# Antibody substitutions against a lipocalin-like protein

The target is a lipocalin-like domain-containing protein from Flavobacteriaceae.

Target sequence: MKIKKLLPFIFGLIFTTISCSSDDVDLNPNYPSEFINTWLESYEESYGIYRPSDYKIFPESIYRQSYTFMINNECEYLVLSPVDAHYIEKGYWEYIEKDNVINIYNPDKELFKKLKVTSIAAELLQIE

Starting antibody Fv, with heavy (HC) and light (LC) chains each numbered sequentially: VH: EVQLQQSGTVLARPGASVKMSCEASGYTFAYPFFHWVKQRPGQGLEWIGAILLKNGETSYIQKFKGKAKLTAVTSTTSVYMELSSLTNEDSAVYYCTLTDNDLMLEYWGQGTLVTVSA VL: EIVLTQSPVTLSVTPGDSVSLSCRASRDIIIMLHWFQQTSHESPRLLIKYASVRESGIPSRFSGSGSGTDFTLSINSVETEDFGMYFCQQGFSTPITFGGGTKLEIK

All structures and binding outcomes here are computed predictions, not assay results.

## Around target Y63 and the P82 loop

At the start, HC E57 sits near the like-charged target D84, LC M32 touches target Y43, and LC T94 touches target P82. Would E to K at HC position 57, M to H at LC position 32 and T to Y at LC position 94 help or hurt the interaction?

Result: They are predicted to help, and this candidate becomes the best design so far. HC K57 forms a salt bridge with target D84, LC H32 still touches target Y43, and LC Y94 adds a hydrogen bond from its backbone to target Y63. Relieving charge repulsion plausibly contributes, but the effects cannot be separated.

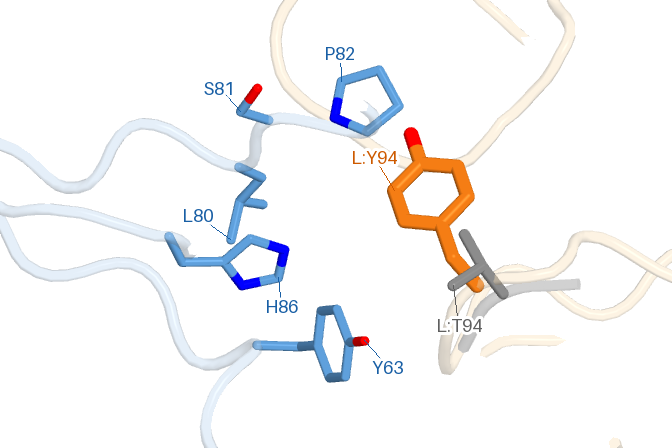
T to Y at LC position 94 (old side chain gray, new orange), with target Y63, S81 and P82 in blue. In every panel, a dashed line is a polar contact in that particular model; the discussion ignores those that don't recur across predictions.

## The edges near target L111 and Y47

HC A30 touches target E110 and shares a backbone hydrogen bond with target L111. If we substitute A to Y at HC position 30, do we lose predicted affinity?

Result: Yes, predicted affinity falls, and alanine stays. The tyrosine reaches target N106, while HC Y31 loses its hydrogen bond to that residue, so the ring may crowd its neighbor.

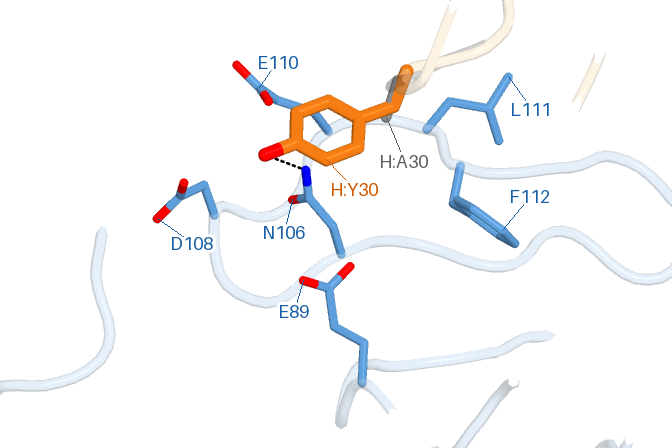
A to Y at HC position 30, with target N106, E110 and L111.

LC Y50 rests against target Y47, while LC S93 contacts target Y63 and LC F92 grazes it. Would Y to K at LC position 50, F to L at 92 and S to N at 93 be expected to raise or lower binding?

Result: They are predicted to lower it by a lot, so all three are dropped. LC K50 gains a salt bridge with target E41, but LC L92 and N93 lose touch with target Y63. The charge pair apparently cannot offset the altered packing.

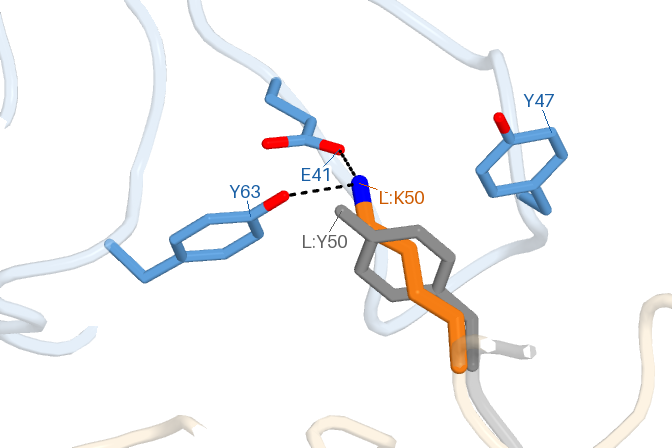
Y to K at LC position 50, with target E41, Y47 and Y63.

## The light-chain loops

LC I30 touches target Y43 and E44, and LC Y94 engages target Y63 and P82. How would I to L at LC position 30 and Y to W at 94 affect complex formation?

Result: It is predicted to be strongly disfavored, and neither is kept. The contact with target E44 and the hydrogen bond to target Y63 disappear. Either new shape may fit poorly.

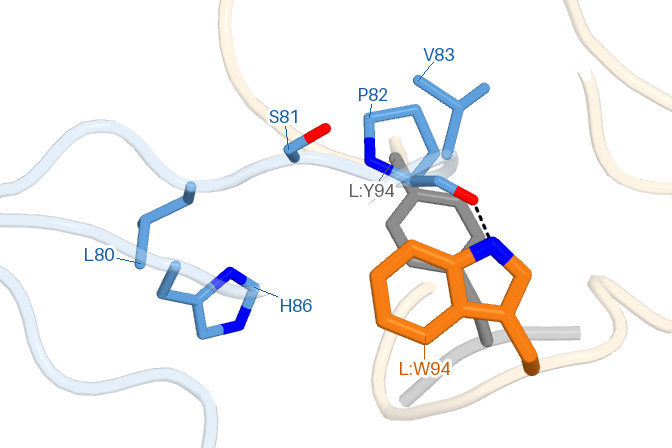
Y to W at LC position 94, with target S81, P82 and H86.

LC Y94 lies against target P82, its backbone bonded to target Y63. Does Y to F at LC position 94 alone bring stronger predicted binding?

Result: No, predicted binding weakens, so tyrosine remains. Phenylalanine keeps target P82 but loses the bond. Since that bond uses the binder's backbone, the missing hydroxyl may matter indirectly, by positioning the loop.

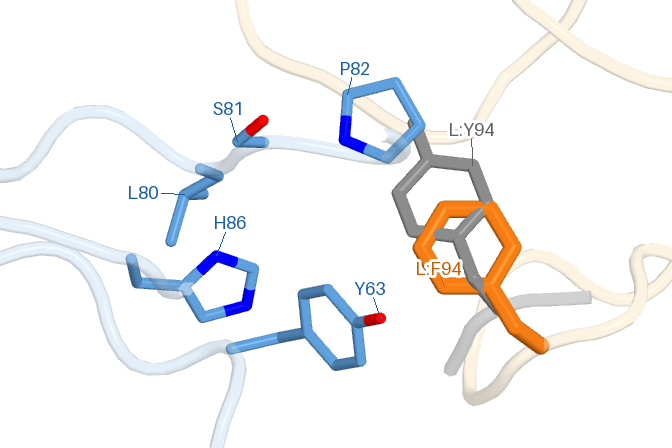
Y to F at LC position 94, with target Y63 and P82.

## Target V79 to D84 and its flanks

HC T58 only brushes target V83, and HC T99 has no lasting target contact. Do T to A at HC position 58 and T to D at 99 compromise recognition?

Result: No, predicted recognition improves, and both join the best design so far. Neither gains a contact, but HC F29 now meets target F112 and K113, suggesting an indirect effect on loop positions.

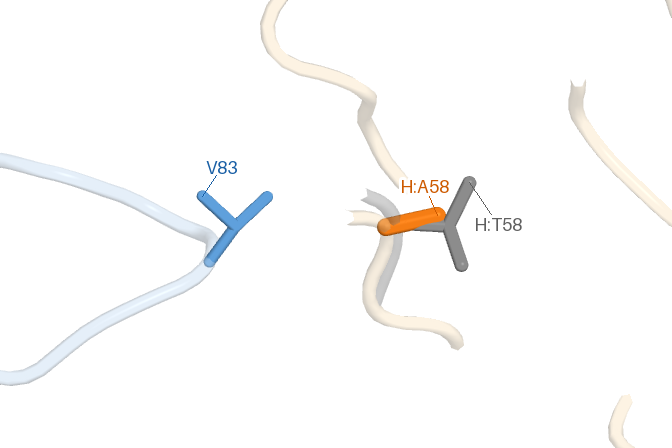
T to A at HC position 58, with target V83.

HC Y31 hydrogen-bonds to target E89 and touches N106 and F112. HC A58 grazes target V83, and HC L103 contacts target Y63 and L80. Would Y to L at HC position 31, A to E at 58 and L to T at 103 help or hurt?

Result: Neither, really, in the prediction, and the candidate is set aside. HC L31 loses the hydrogen bond but reaches target V79, while HC T103 gives up target L80. Gains and losses may cancel.

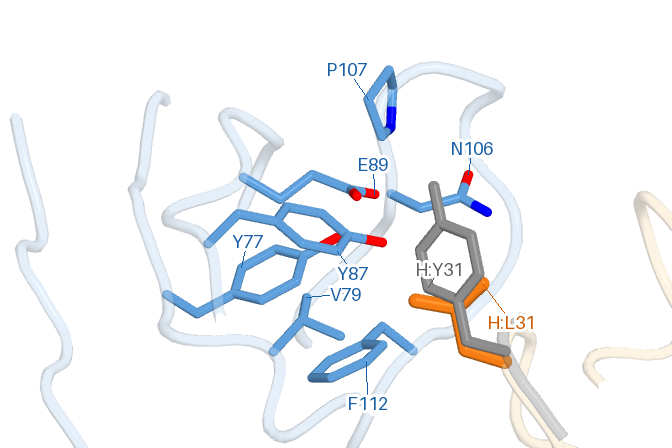
Y to L at HC position 31, with target V79, E89 and F112.

LC H32 leans on target Y43. If we substitute H to A at LC position 32, do we lose modelled affinity?

Result: No, predicted affinity is about the same, and histidine stays. Alanine has no stable target contact, so this packing seems dispensable.

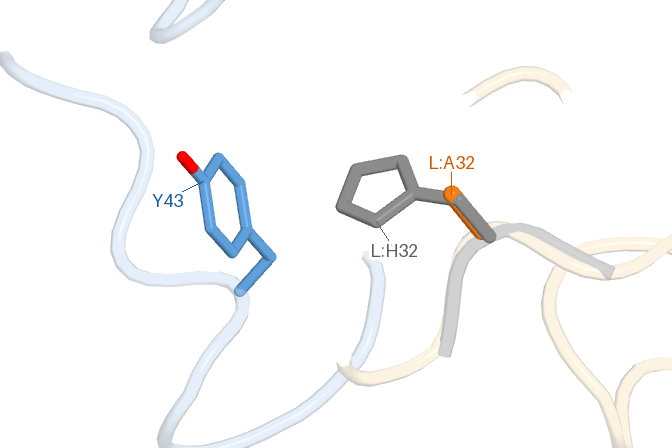
H to A at LC position 32, with target Y43.

HC F33 spans target V79, S81 and P82. Would F to L at HC position 33 be expected to raise or lower binding?

Result: It is predicted to lower it sharply, so phenylalanine is retained. Leucine reaches only target P82, suggesting that covering this stretch takes a broad ring.

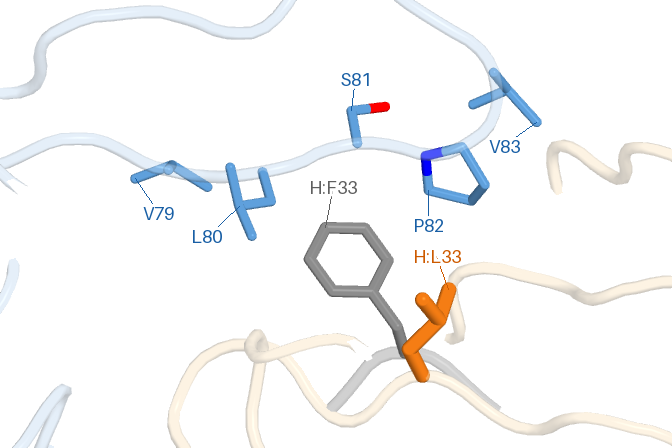
F to L at HC position 33, with target V79, S81 and P82.

HC K57 touches target V83 and forms a salt bridge with D84. What does K to H at HC position 57 do to complex formation?

Result: It is predicted to be essentially unaffected, and lysine stays. Histidine keeps target V83 and hydrogen-bonds to D84, which apparently serves about as well as the salt bridge.

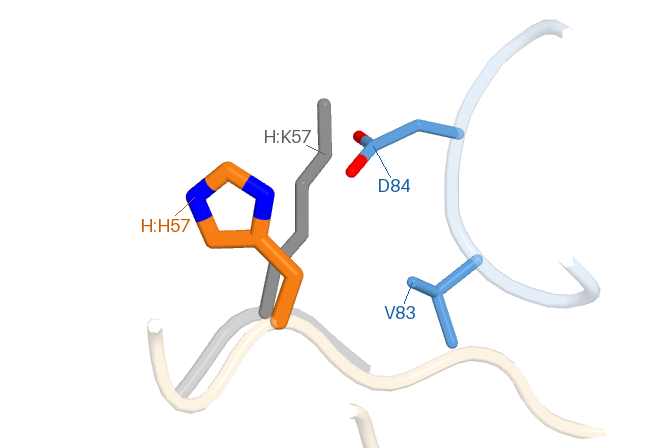
K to H at HC position 57, with target V83 and D84.

## Target Y43, Y63 and P82

LC Y94 now nestles against target Y63, S81 and P82. Does Y to L at LC position 94 give stronger predicted binding than the best design so far?

Result: No, modelled binding weakens, and leucine is dropped. The backbone hydrogen bond survives, but packing shrinks to target P82, so the bond alone seems insufficient.

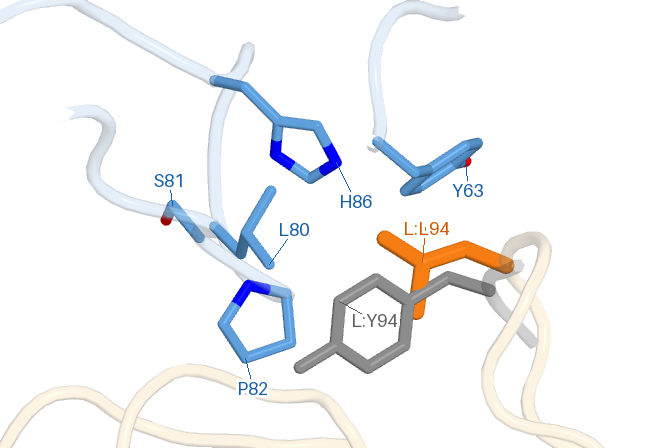
Y to L at LC position 94, with target Y63, S81 and P82.

LC I30 sits against target Y43 and E44. Does I to V at LC position 30 compromise recognition?

Result: No, predicted recognition improves, making this the best design so far. Valine, also beta-branched but smaller, touches the same residues. The contacts do not explain the gain.

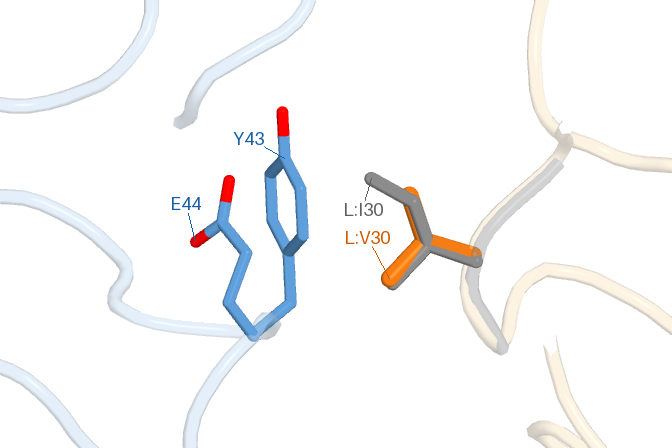
I to V at LC position 30, with target Y43 and E44.

HC K57 pairs with target D84, and LC Y94 covers target Y63, S81 and P82. Would K to N at HC position 57 and Y to V at LC position 94 help or hurt?

Result: They are predicted to hurt greatly, and neither is kept. HC N57 hardly reaches target V83 or D84, and LC V94 retains only target P82. Both side chains may be too short.

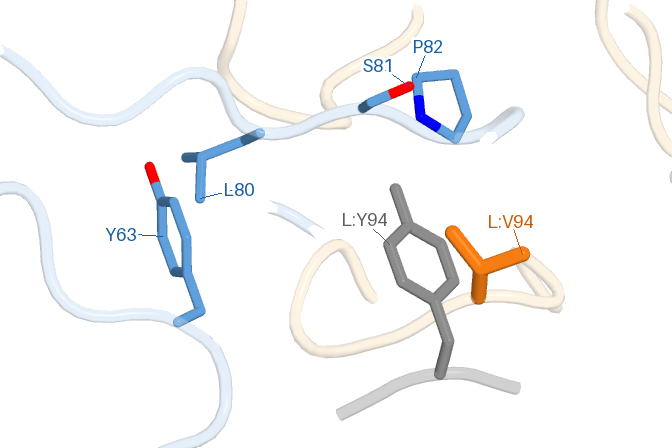
Y to V at LC position 94, with target Y63, S81 and P82.

LC Y94 both packs against and hydrogen-bonds to target Y63. With HC A58, HC D99 and LC V30 now present, do we lose modelled affinity on substituting Y to F at LC position 94?

Result: Yes, predicted affinity falls steeply, and tyrosine stays. Phenylalanine touches target S81, P82 and H86, but both it and LC S93 lose target Y63. The hydroxyl again appears to help position the loop.

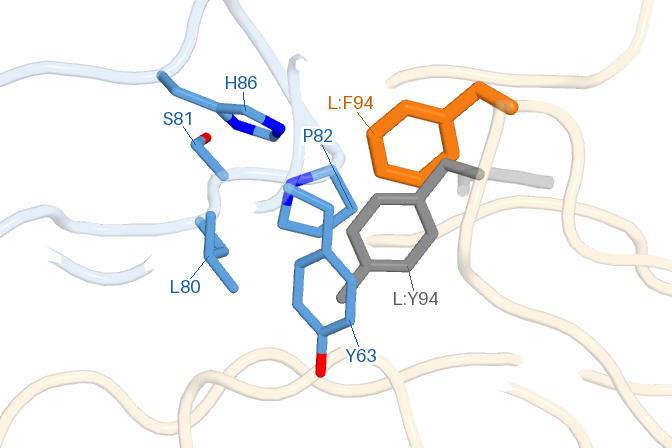
Y to F at LC position 94, with target Y63, P82 and H86.

HC P32 touches target F112, LC V30 touches target Y43 and E44, and LC H32 touches target Y43. Would P to G at HC position 32, V to L at LC position 30 and H to K at LC position 32 be expected to raise or lower binding?

Result: They are predicted to lower it, so none is carried forward. LC K32 gains a salt bridge with target E41, but HC G32 loses target F112 and LC L30 loses target E44. Reduced packing or glycine's flexibility may outweigh the bridge.

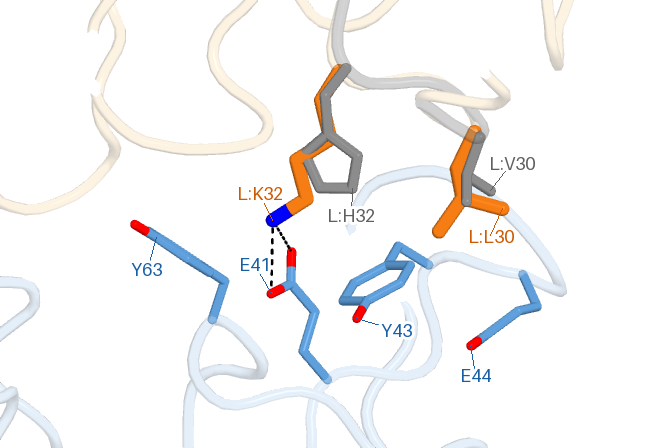
H to K at LC position 32 and V to L at LC position 30, with target E41, Y43 and E44.

HC F33 and LC Y94 share target S81 and P82, and also reach target V79 and Y63, respectively. How would F to Y at HC position 33 and Y to T at LC position 94 affect complex formation?

Result: It is predicted to be strongly disfavored, and the candidate is dropped. HC Y33 hydrogen-bonds to target S81 but loses V79, while LC T94 keeps only target P82. Losing LC Y94 probably contributes, leaving the effect of HC Y33 uncertain.

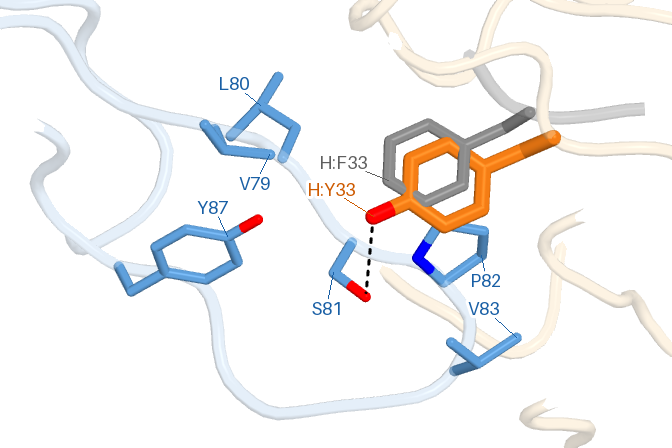
F to Y at HC position 33, with target V79, S81 and P82.

## The whole interface

The overall best design carries HC K57, A58 and D99 with LC V30, H32 and Y94. It is predicted to bind far better than the start, with a confidently modelled interface.

Final sequence: VH: EVQLQQSGTVLARPGASVKMSCEASGYTFAYPFFHWVKQRPGQGLEWIGAILLKNGKASYIQKFKGKAKLTAVTSTTSVYMELSSLTNEDSAVYYCTLDDNDLMLEYWGQGTLVTVSA VL: EIVLTQSPVTLSVTPGDSVSLSCRASRDIVIHLHWFQQTSHESPRLLIKYASVRESGIPSRFSGSGSGTDFTLSINSVETEDFGMYFCQQGFSYPITFGGGTKLEIK

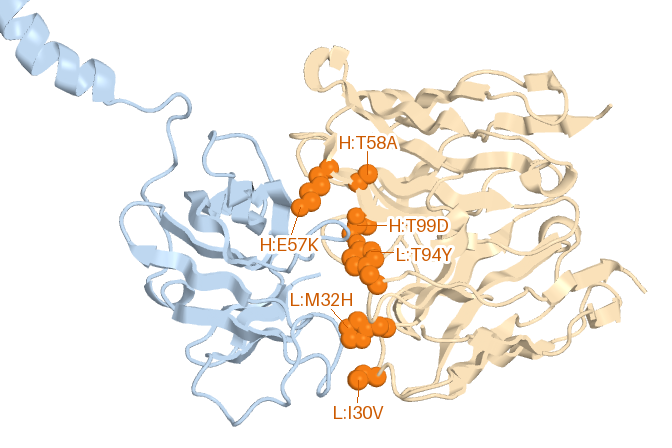
The final complex, with the target pale blue, the binder pale orange and side chains that differ from the start as orange spheres.

The predictions favor aromatic rings around target S81 and P82: phenylalanine at HC 33, and tyrosine at LC 94, which also engages target Y63. They favor a partner for target D84 at HC 57, either lysine or histidine, and a compact valine at LC 30 against target Y43 and E44. HC A58 and D99 are favored as a pair, while LC 32 tolerates alanine. HC D100 and N101 supply modelled hydrogen bonds to target K113, L78 and L80, though neither is varied.

The predictions argue against replacing LC Y94, even with phenylalanine, against leucine at HC 33, and against tyrosine at HC 30. Candidates that gain a salt bridge to target E41 while giving up packing elsewhere are also disfavored.